# Changes to a minibinder against a Pyrococcus kukulkanii NYN domain

The target was the NYN domain-containing protein from Pyrococcus kukulkanii.

Target sequence: MLVDLENVVLGLRDLYGEDARLDRDVNWKALFMYLEGLGYEVVIARGFASPFYLGKLDQINNLERAGIHVELTPSFKAGDRVKTLTDSEMIVEGMSVLYERPFIEALIIISGDKDFVPLADKARELGKEVLFAGFMHTMARVITERYGVIDLAQFTSERLEVGGVKNEVIASL

Starting binder: MSRKEIKEMIARLAAVLLYQKLRDFIIEDGLSKSETEEAIDDFIVIAKGHGVSDKDIEIYADMARQV

Structure prediction before any mutation:
Amino acid sequence: MLVDLENVVLGLRDLYGEDARLDRDVNWKALFMYLEGLGYEVVIARGFASPFYLGKLDQINNLERAGIHVELTPSFKAGDRVKTLTDSEMIVEGMSVLYERPFIEALIIISGDKDFVPLADKARELGKEVLFAGFMHTMARVITERYGVIDLAQFTSERLEVGGVKNEVIASL
Amino acid sequence: MSRKEIKEMIARLAAVLLYQKLRDFIIEDGLSKSETEEAIDDFIVIAKGHGVSDKDIEIYADMARQV
């Protein structure tokens, strides 16, 4: 499982406001249970972001406790916007997993960004199952046309308190 | 492929993909000279993490400065 944490947090903010948090407002354990119910055992889970989107240590620690290893990338300014090479790094890491860990049978890409379609296409060519997950309003049409998609909105909770905690489990699906 | 051959392939892939994205940012976002140097610094950090040699990193950095 490879997670574009910047895509996810921007999608959360679009739905739930600027105070939305990756660790609090997504039940990652419920997602893992859902995938297990589909027959996938998640053996690698890596999330990619710059500190600009993920700047609090407690958020990083809570993602790690949920089973997501956080890989921080640097960022640079382009006028009044912040840009990163995170997408390219995530593609390279995906290719590394496919060739260095041939026992991996499936790739799950947590992003709606079409820039990951070439990685998904390569995984499929190597005989791997491929799924995308993300918020449907951020999901590129080429992804929904070519790949199975999981709507992350099913793993969000409007009732979460600061410091995380119990969501309703959707893994019965 | 050997483990060594896979690592060399991934390093070459990383260098090319990271550089292409860096070049696209320079052109499409119209980076200033100082913004370009910050983007190059980020490219260097990430490329080193994927095993790109210092020699190859400097070649791509120089190419980026001339975009």

All structures and effects on binding described here were predicted computationally, not measured.

## Design 1: A14G + F25Y + E38N

A14G + F25Y + E38N left predicted binding essentially unchanged, so the starting binder remained the reference. The binder's Tyr25 lay against target Phe76, Lys83, Thr84 and Leu85, as the phenylalanine had, and added a hydrogen bond to the Thr84 backbone. Removing the methyl group of binder Ala14 cost most of its contact with target Val92, while position 38 stayed peripheral. A small gain and a small loss may have cancelled.

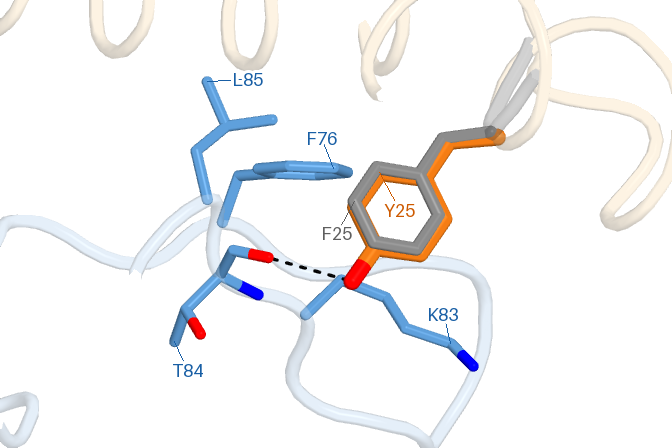
F25Y, with the old side chain in gray, the new one in orange, and target Phe76, Lys83, Thr84 and Leu85 in blue. In every panel, a dashed line is a polar contact in that particular model; only those that persist from model to model count as bonds in the text.

## Design 2: L13F + F25S

L13F + F25S was predicted to be tolerated, but was not kept. Binder Leu13 had rested on target Met95, and the larger phenylalanine also reached Ile91 and Val92 on that helix. Serine at binder position 25 retained only the contact with target Phe76. Broader hydrophobic packing at one site perhaps paid for the ring lost at the other.

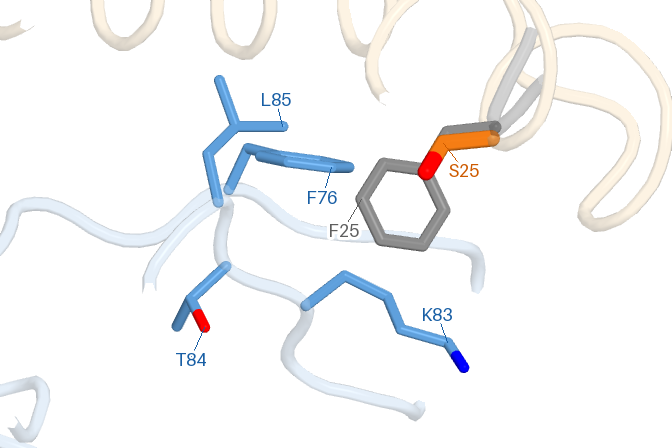
F25S beside target Phe76, Lys83, Thr84 and Leu85.

## Design 3: L17H + D42M

With L17H + D42M, the modelled interface deteriorated sharply. Binder position 17 exchanged hydrophobic packing against target Ile91 for a hydrogen bond to Ser88. Binder Met42 covered more surface than the aspartate, but lost the hydrogen bonds to the backbone of target Ser75 and Phe76. A carboxylate suits exposed backbone amides far better than methionine does, although either change could have been responsible.

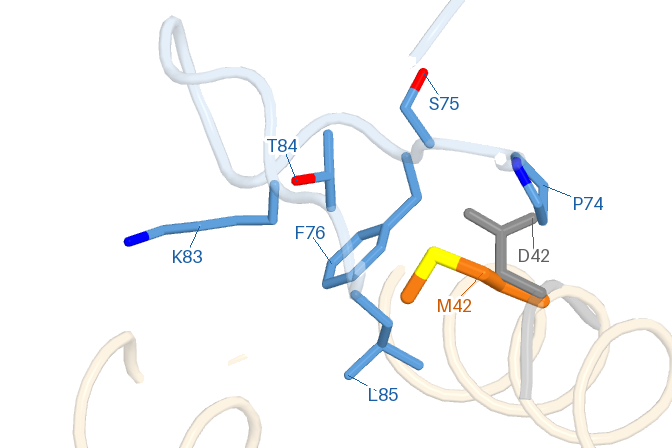
D42M with target Pro74, Ser75, Phe76, Lys83, Thr84 and Leu85.

## Design 4: K7E + L22Q + E35D

K7E + L22Q + E35D was predicted to be severely damaging, and the binder could no longer be placed reliably. In the reference, binder Glu35 lay along target Lys77 and Ala78 and hydrogen-bonded to the Gly79 backbone, which a shorter aspartate might not reach. The other changes put a negative charge near target Glu100 and a polar amide near target Leu85, and may also have contributed.

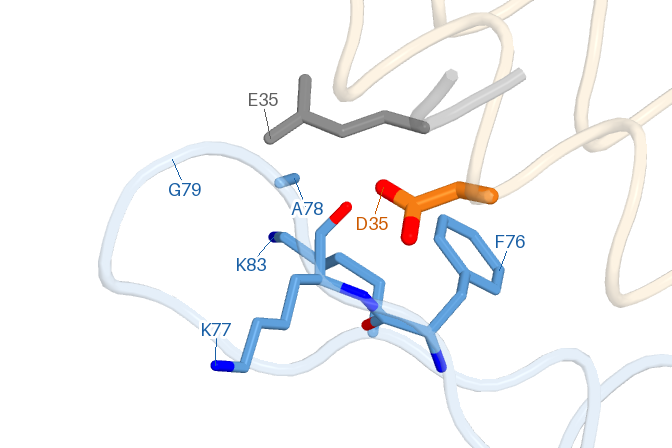
E35D superimposed on the reference pose, near target Phe76, Lys77, Ala78, Gly79 and Lys83.

## Design 5: A14G + L17T + F25N

Predicted binding was greatly reduced by A14G + L17T + F25N, and no dependable pose emerged. The original binder side chains had covered target Val92, Ile91 and the patch around Phe76, respectively. Glycine at 14 and a small polar residue at 25 had each been tolerated in other combinations, so the likely cause was L17T or the cumulative thinning of the first helix's hydrophobic face.

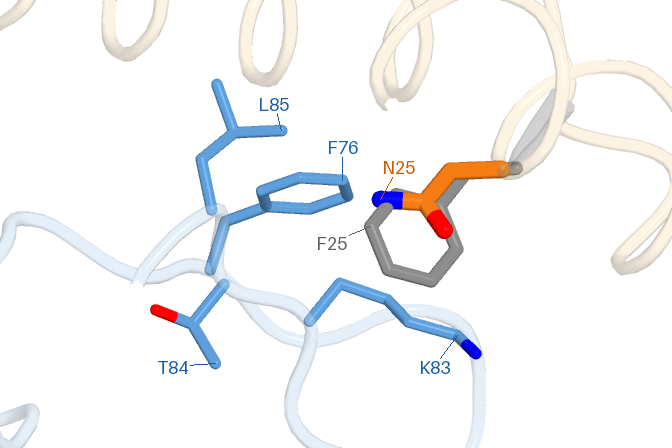
F25N with target Phe76, Lys83, Thr84 and Leu85.

## Design 6: I27K + A61V

The modelled interface deteriorated with I27K + A61V. Neither binder position made a lasting contact with the target, before or after. Binder Val45 came away from target Pro74, but the contacts offered no direct explanation.

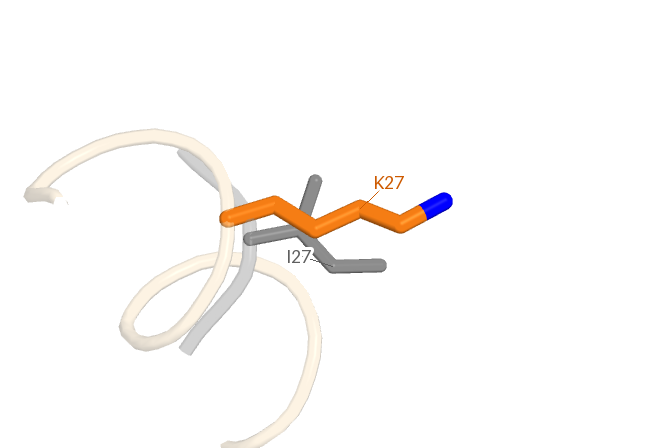
I27K, with no target residue near enough to be drawn.

## Design 7: I6L + L18K + F25D

I6L + L18K + F25D strongly reduced predicted binding and left the pose undetermined. Binder Leu18 had sat against target Leu85 and Ser88, and binder Phe25 against the patch around target Phe76. Burying charges at these sites would carry a desolvation cost, a likelier problem than the conservative replacement of binder Ile6 beside target Tyr99.

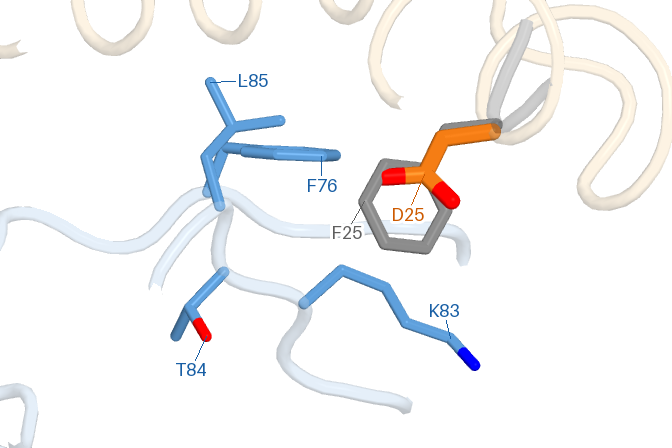
F25D overlaid on the reference pose, with target Phe76, Lys83, Thr84 and Leu85.

## Design 8: H50K + A61V

Predicted binding was about the same with H50K + A61V, and the reference stood. Binder Lys50 preserved the histidine's contact with target Val92, lay against Glu89 and formed a salt bridge with Glu93. Exposed ion pairs often yield little because water competes for both charges. Since A61V was tolerated here, I27K became the likelier culprit in design 6.

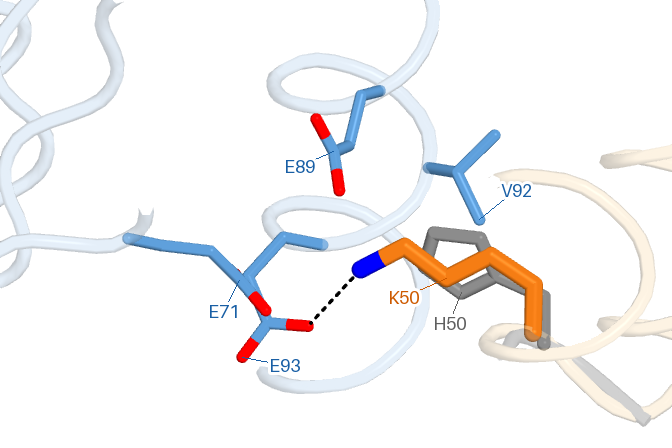
H50K among target Glu71, Glu89, Val92 and Glu93.

## Design 9: K7R + D62N + V67I

K7R + D62N + V67I made no appreciable difference to the modelled interface and was not carried forward. Binder Arg7 conserved the lysine's charge and, like it, only grazed target Glu100. Binder positions 62 and 67 had no persistent target contact in either form.

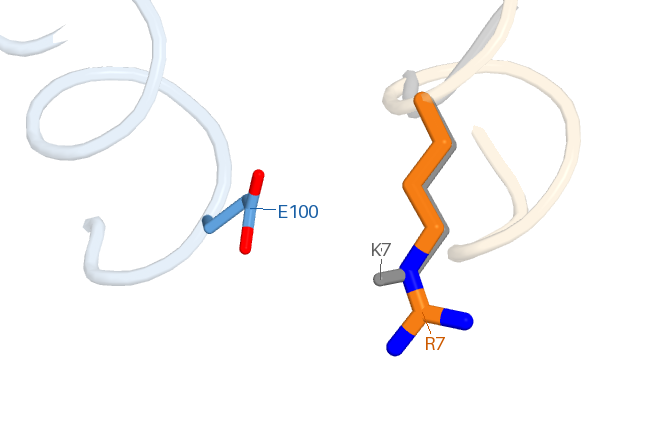
K7R near target Glu100.

## Design 10: L22M + F43W

With L22M + F43W, the modelled interface improved, and this design became the reference. Binder Leu22 and Phe43 had only brushed target Leu85, whereas Met22 and Trp43 both packed against target Phe76. A flexible thioether and a broad indole are both good partners for an aromatic ring, though their contributions could not be separated.

Nearby, binder Phe25 left target Thr84 and gained Ala78 and Arg81, while binder Lys21 lost its salt bridge to target Asp115. Part of the benefit may have come from this wider rearrangement.

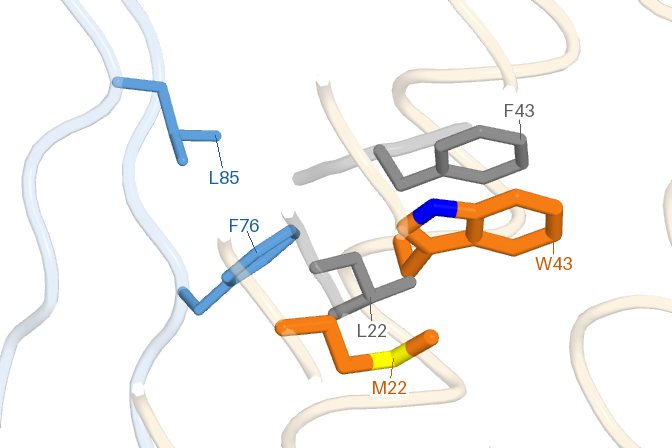
L22M + F43W beside target Phe76 and Leu85.

## Design 11: K21E + E35K + D42M

K21E + E35K + D42M was predicted to be damaging. Binder position 21 traded a salt bridge with target Asp87 for one with Lys83 and gained a hydrogen bond to Ser88. However, reversing the charge of binder Glu35 broke its salt bridge to target Arg81, and binder Met42 lacked the aspartate's hydrogen bond to the target Lys77 backbone. Those losses plausibly outweighed any gain.

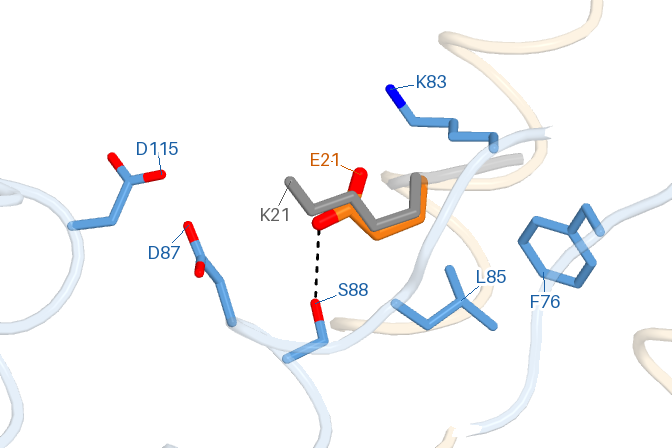
K21E with target Phe76, Lys83, Leu85, Asp87, Ser88 and Asp115.

## Design 12: D29E + W43F + V45E

Predicted binding was improved by D29E + W43F + V45E, giving a new reference that also retained Met22. Binder Glu29 kept the aspartate's packing and backbone hydrogen bond with target Arg81. The restored binder Phe43 still met target Phe76, so that contact did not require tryptophan, and position 45 had no regular target partner.

These local contacts did not explain the gain. It may have reflected better seating overall, as binder Leu17, Lys21 and Phe25 picked up target Ser88, Phe76 and Lys77, respectively.

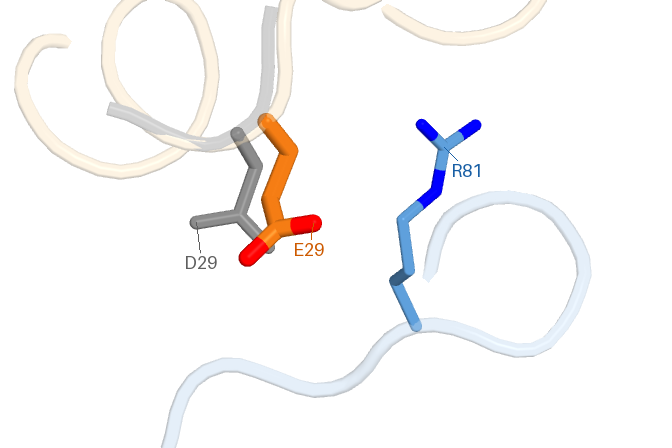
D29E next to target Arg81.

## Design 13: I6S + H50V

I6S + H50V reduced predicted binding. Serine gave up most of the packing of binder Ile6 against target Tyr99, and valine could not replace the hydrogen bond from binder His50 to target Glu89. Either loss could have mattered.

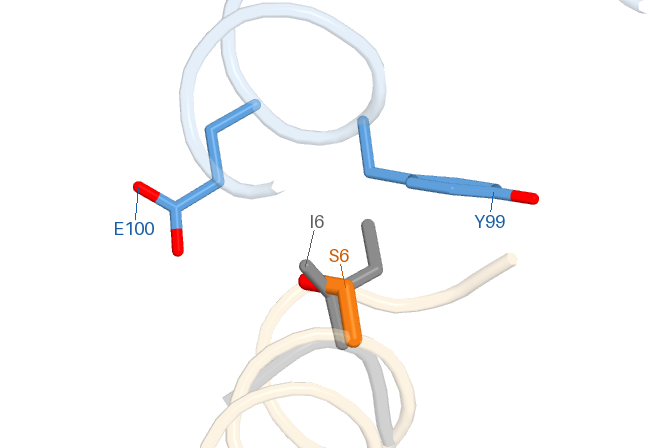
I6S near target Tyr99 and Glu100.

## Design 14: M1F + E29D

The modelled interface deteriorated greatly with M1F + E29D. Binder Phe1 lost the methionine's contact with target Tyr99, and binder Asp29 formed salt bridges with target Arg81 and Lys83 in place of the backbone hydrogen bond. The pose shifted, undoing the contacts of binder Leu17 with target Ser88 and binder Lys21 with target Phe76. Aspartate had made that backbone bond in design 10, so its shorter reach alone was an unlikely explanation.

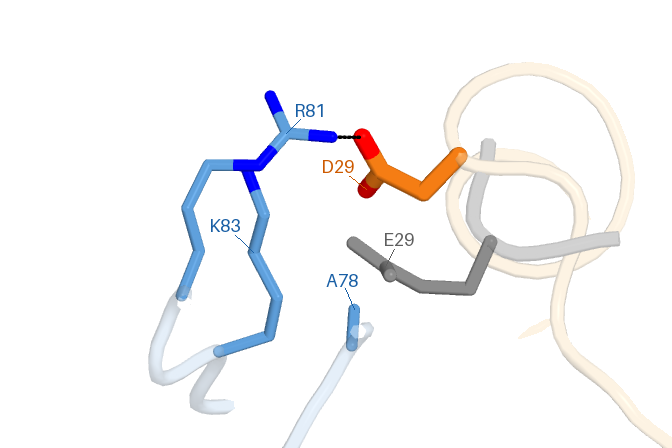
E29D with target Ala78, Arg81 and Lys83.

## Design 15: L13M + L18E + E29A

L13M + L18E + E29A was predicted to be highly damaging, with no trustworthy placement of the binder. Binder Leu18 lay against target Phe76 in the reference, an unfavorable setting for a carboxylate, and the result echoed the lysine there in design 7. Shortening binder Glu29 beside target Arg81, or altering binder Leu13 against target Met95, may have added to the damage.

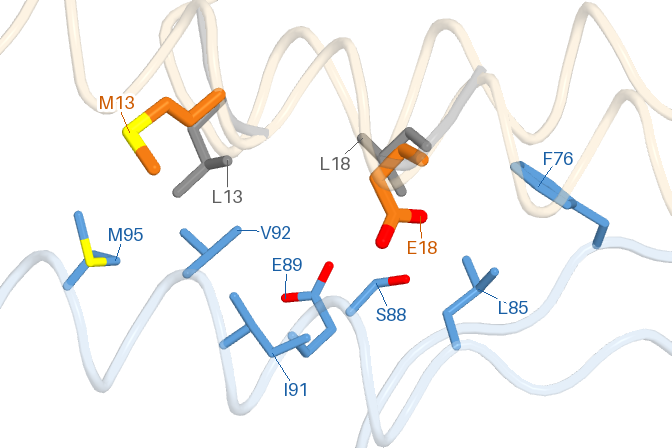
L13M + L18E placed on the reference pose, with target Phe76, Leu85, Ser88, Glu89, Ile91, Val92 and Met95.

## Design 16: I10F + D24Y + D42H

Predicted binding fell steeply with I10F + D24Y + D42H. Binder Phe10 still met target Met95 and Ser96 and also reached Tyr99, which lost its contact with binder Met1. Binder Tyr24 did not engage the target. Binder His42 lay against target Phe76 and Lys77 without the aspartate's backbone hydrogen bond, again suggesting that packing was a poor substitute at this position.

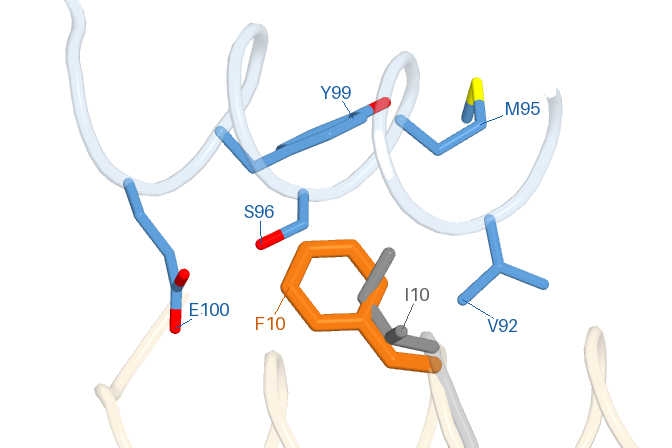
I10F beside target Val92, Met95, Ser96, Tyr99 and Glu100.

## Design 17: M22L + G51K + K55R

M22L + G51K + K55R was predicted to be tolerated, and the reference was retained. Binder Leu22 now contacted target Phe76 as methionine did, while positions 51 and 55 stayed out of the interface. In this background, either hydrophobic side chain appeared adequate at 22.

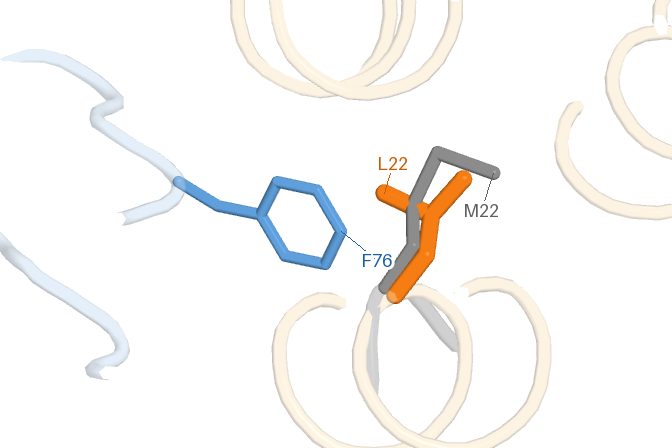
M22L next to target Phe76.

## Design 18: A14G + E29S + E35A

With A14G + E29S + E35A, predicted binding was reduced. Binder Ser29 maintained the packing and backbone hydrogen bond with target Arg81, and binder Gly14 loosened the contact with target Val92, as had been tolerated in design 1. Suspicion therefore fell mainly on the lost salt bridge between binder Glu35 and target Arg81.

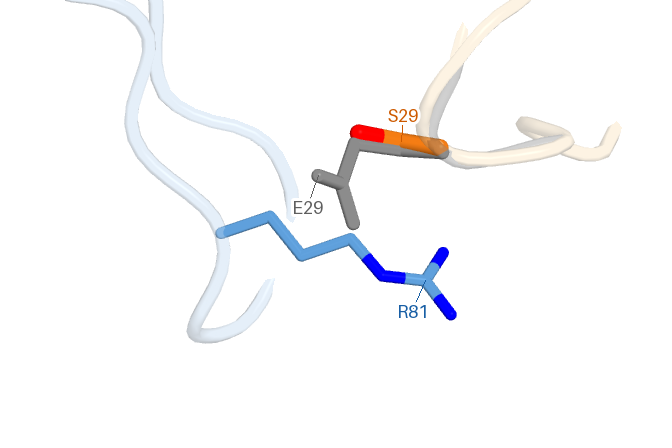
E29S beside target Arg81.

## Design 19: I6A + A14F + I46V

I6A + A14F + I46V caused the modelled interface to deteriorate. Binder Ala6 scarcely reached target Tyr99, and binder Val46 kept target Pro74 but exchanged Phe76 for Leu85. Binder Phe14 extended from target Val92 to Ser88 and Glu89. That extra bulk either failed to compensate for the smaller side chains or was itself unfavorable.

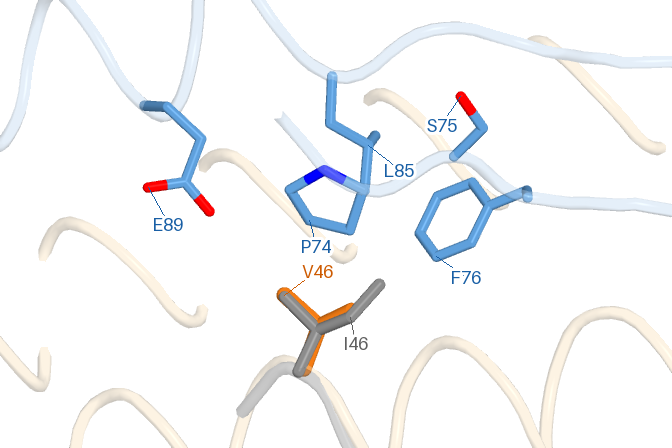
I46V with target Pro74, Ser75, Phe76, Leu85 and Glu89.

## The final design: L22M + D29E + V45E

Design 12 was the best overall, with a confidently modelled interface and predicted binding far better than that of the starting binder.

Final sequence: MSRKEIKEMIARLAAVLLYQKMRDFIIEEGLSKSETEEAIDDFIEIAKGHGVSDKDIEIYADMARQV

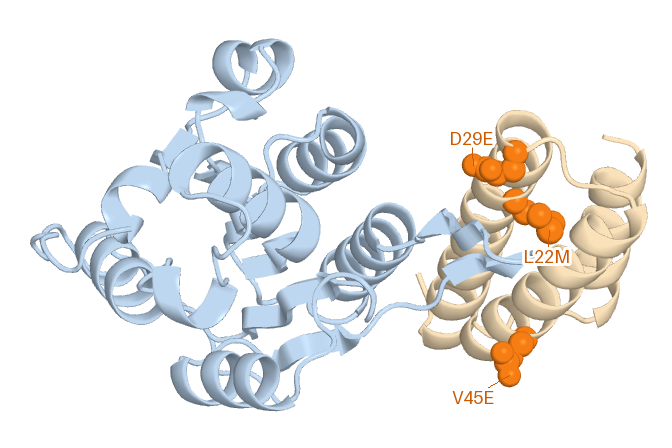
The final complex, with the target in pale blue, the binder in pale orange and side chains that differ from the start as orange spheres.

## What the target wanted from a binder

The predictions favored a hydrophobic enclosure for target Phe76, supplied by binder Leu18, Met22, Phe25, Phe43 and Ile46. Leucine also served at 22, and tyrosine or even serine was tolerated at 25 in particular combinations. Binder Ile6, Ile10, Leu13, Ala14 and Leu17 extended this nonpolar face along the target helix from Ser88 to Tyr99.

Around that core, the favored designs had binder Asp42 hydrogen-bonded to the target backbone and binder Glu35 paired with target Arg81. Every design that replaced either fared worse, though always alongside other changes. Binder position 29 made its backbone hydrogen bond with target Arg81 as aspartate, glutamate or serine, and histidine or lysine at 50 suited the acidic surface near target Glu89.

The predictions argued against charge at binder position 18, polar residues at 17, small residues at 6, and trading the hydrogen bonding at 42 for bulk. Because all changes came in combinations, these preferences remained inferences from recurring patterns.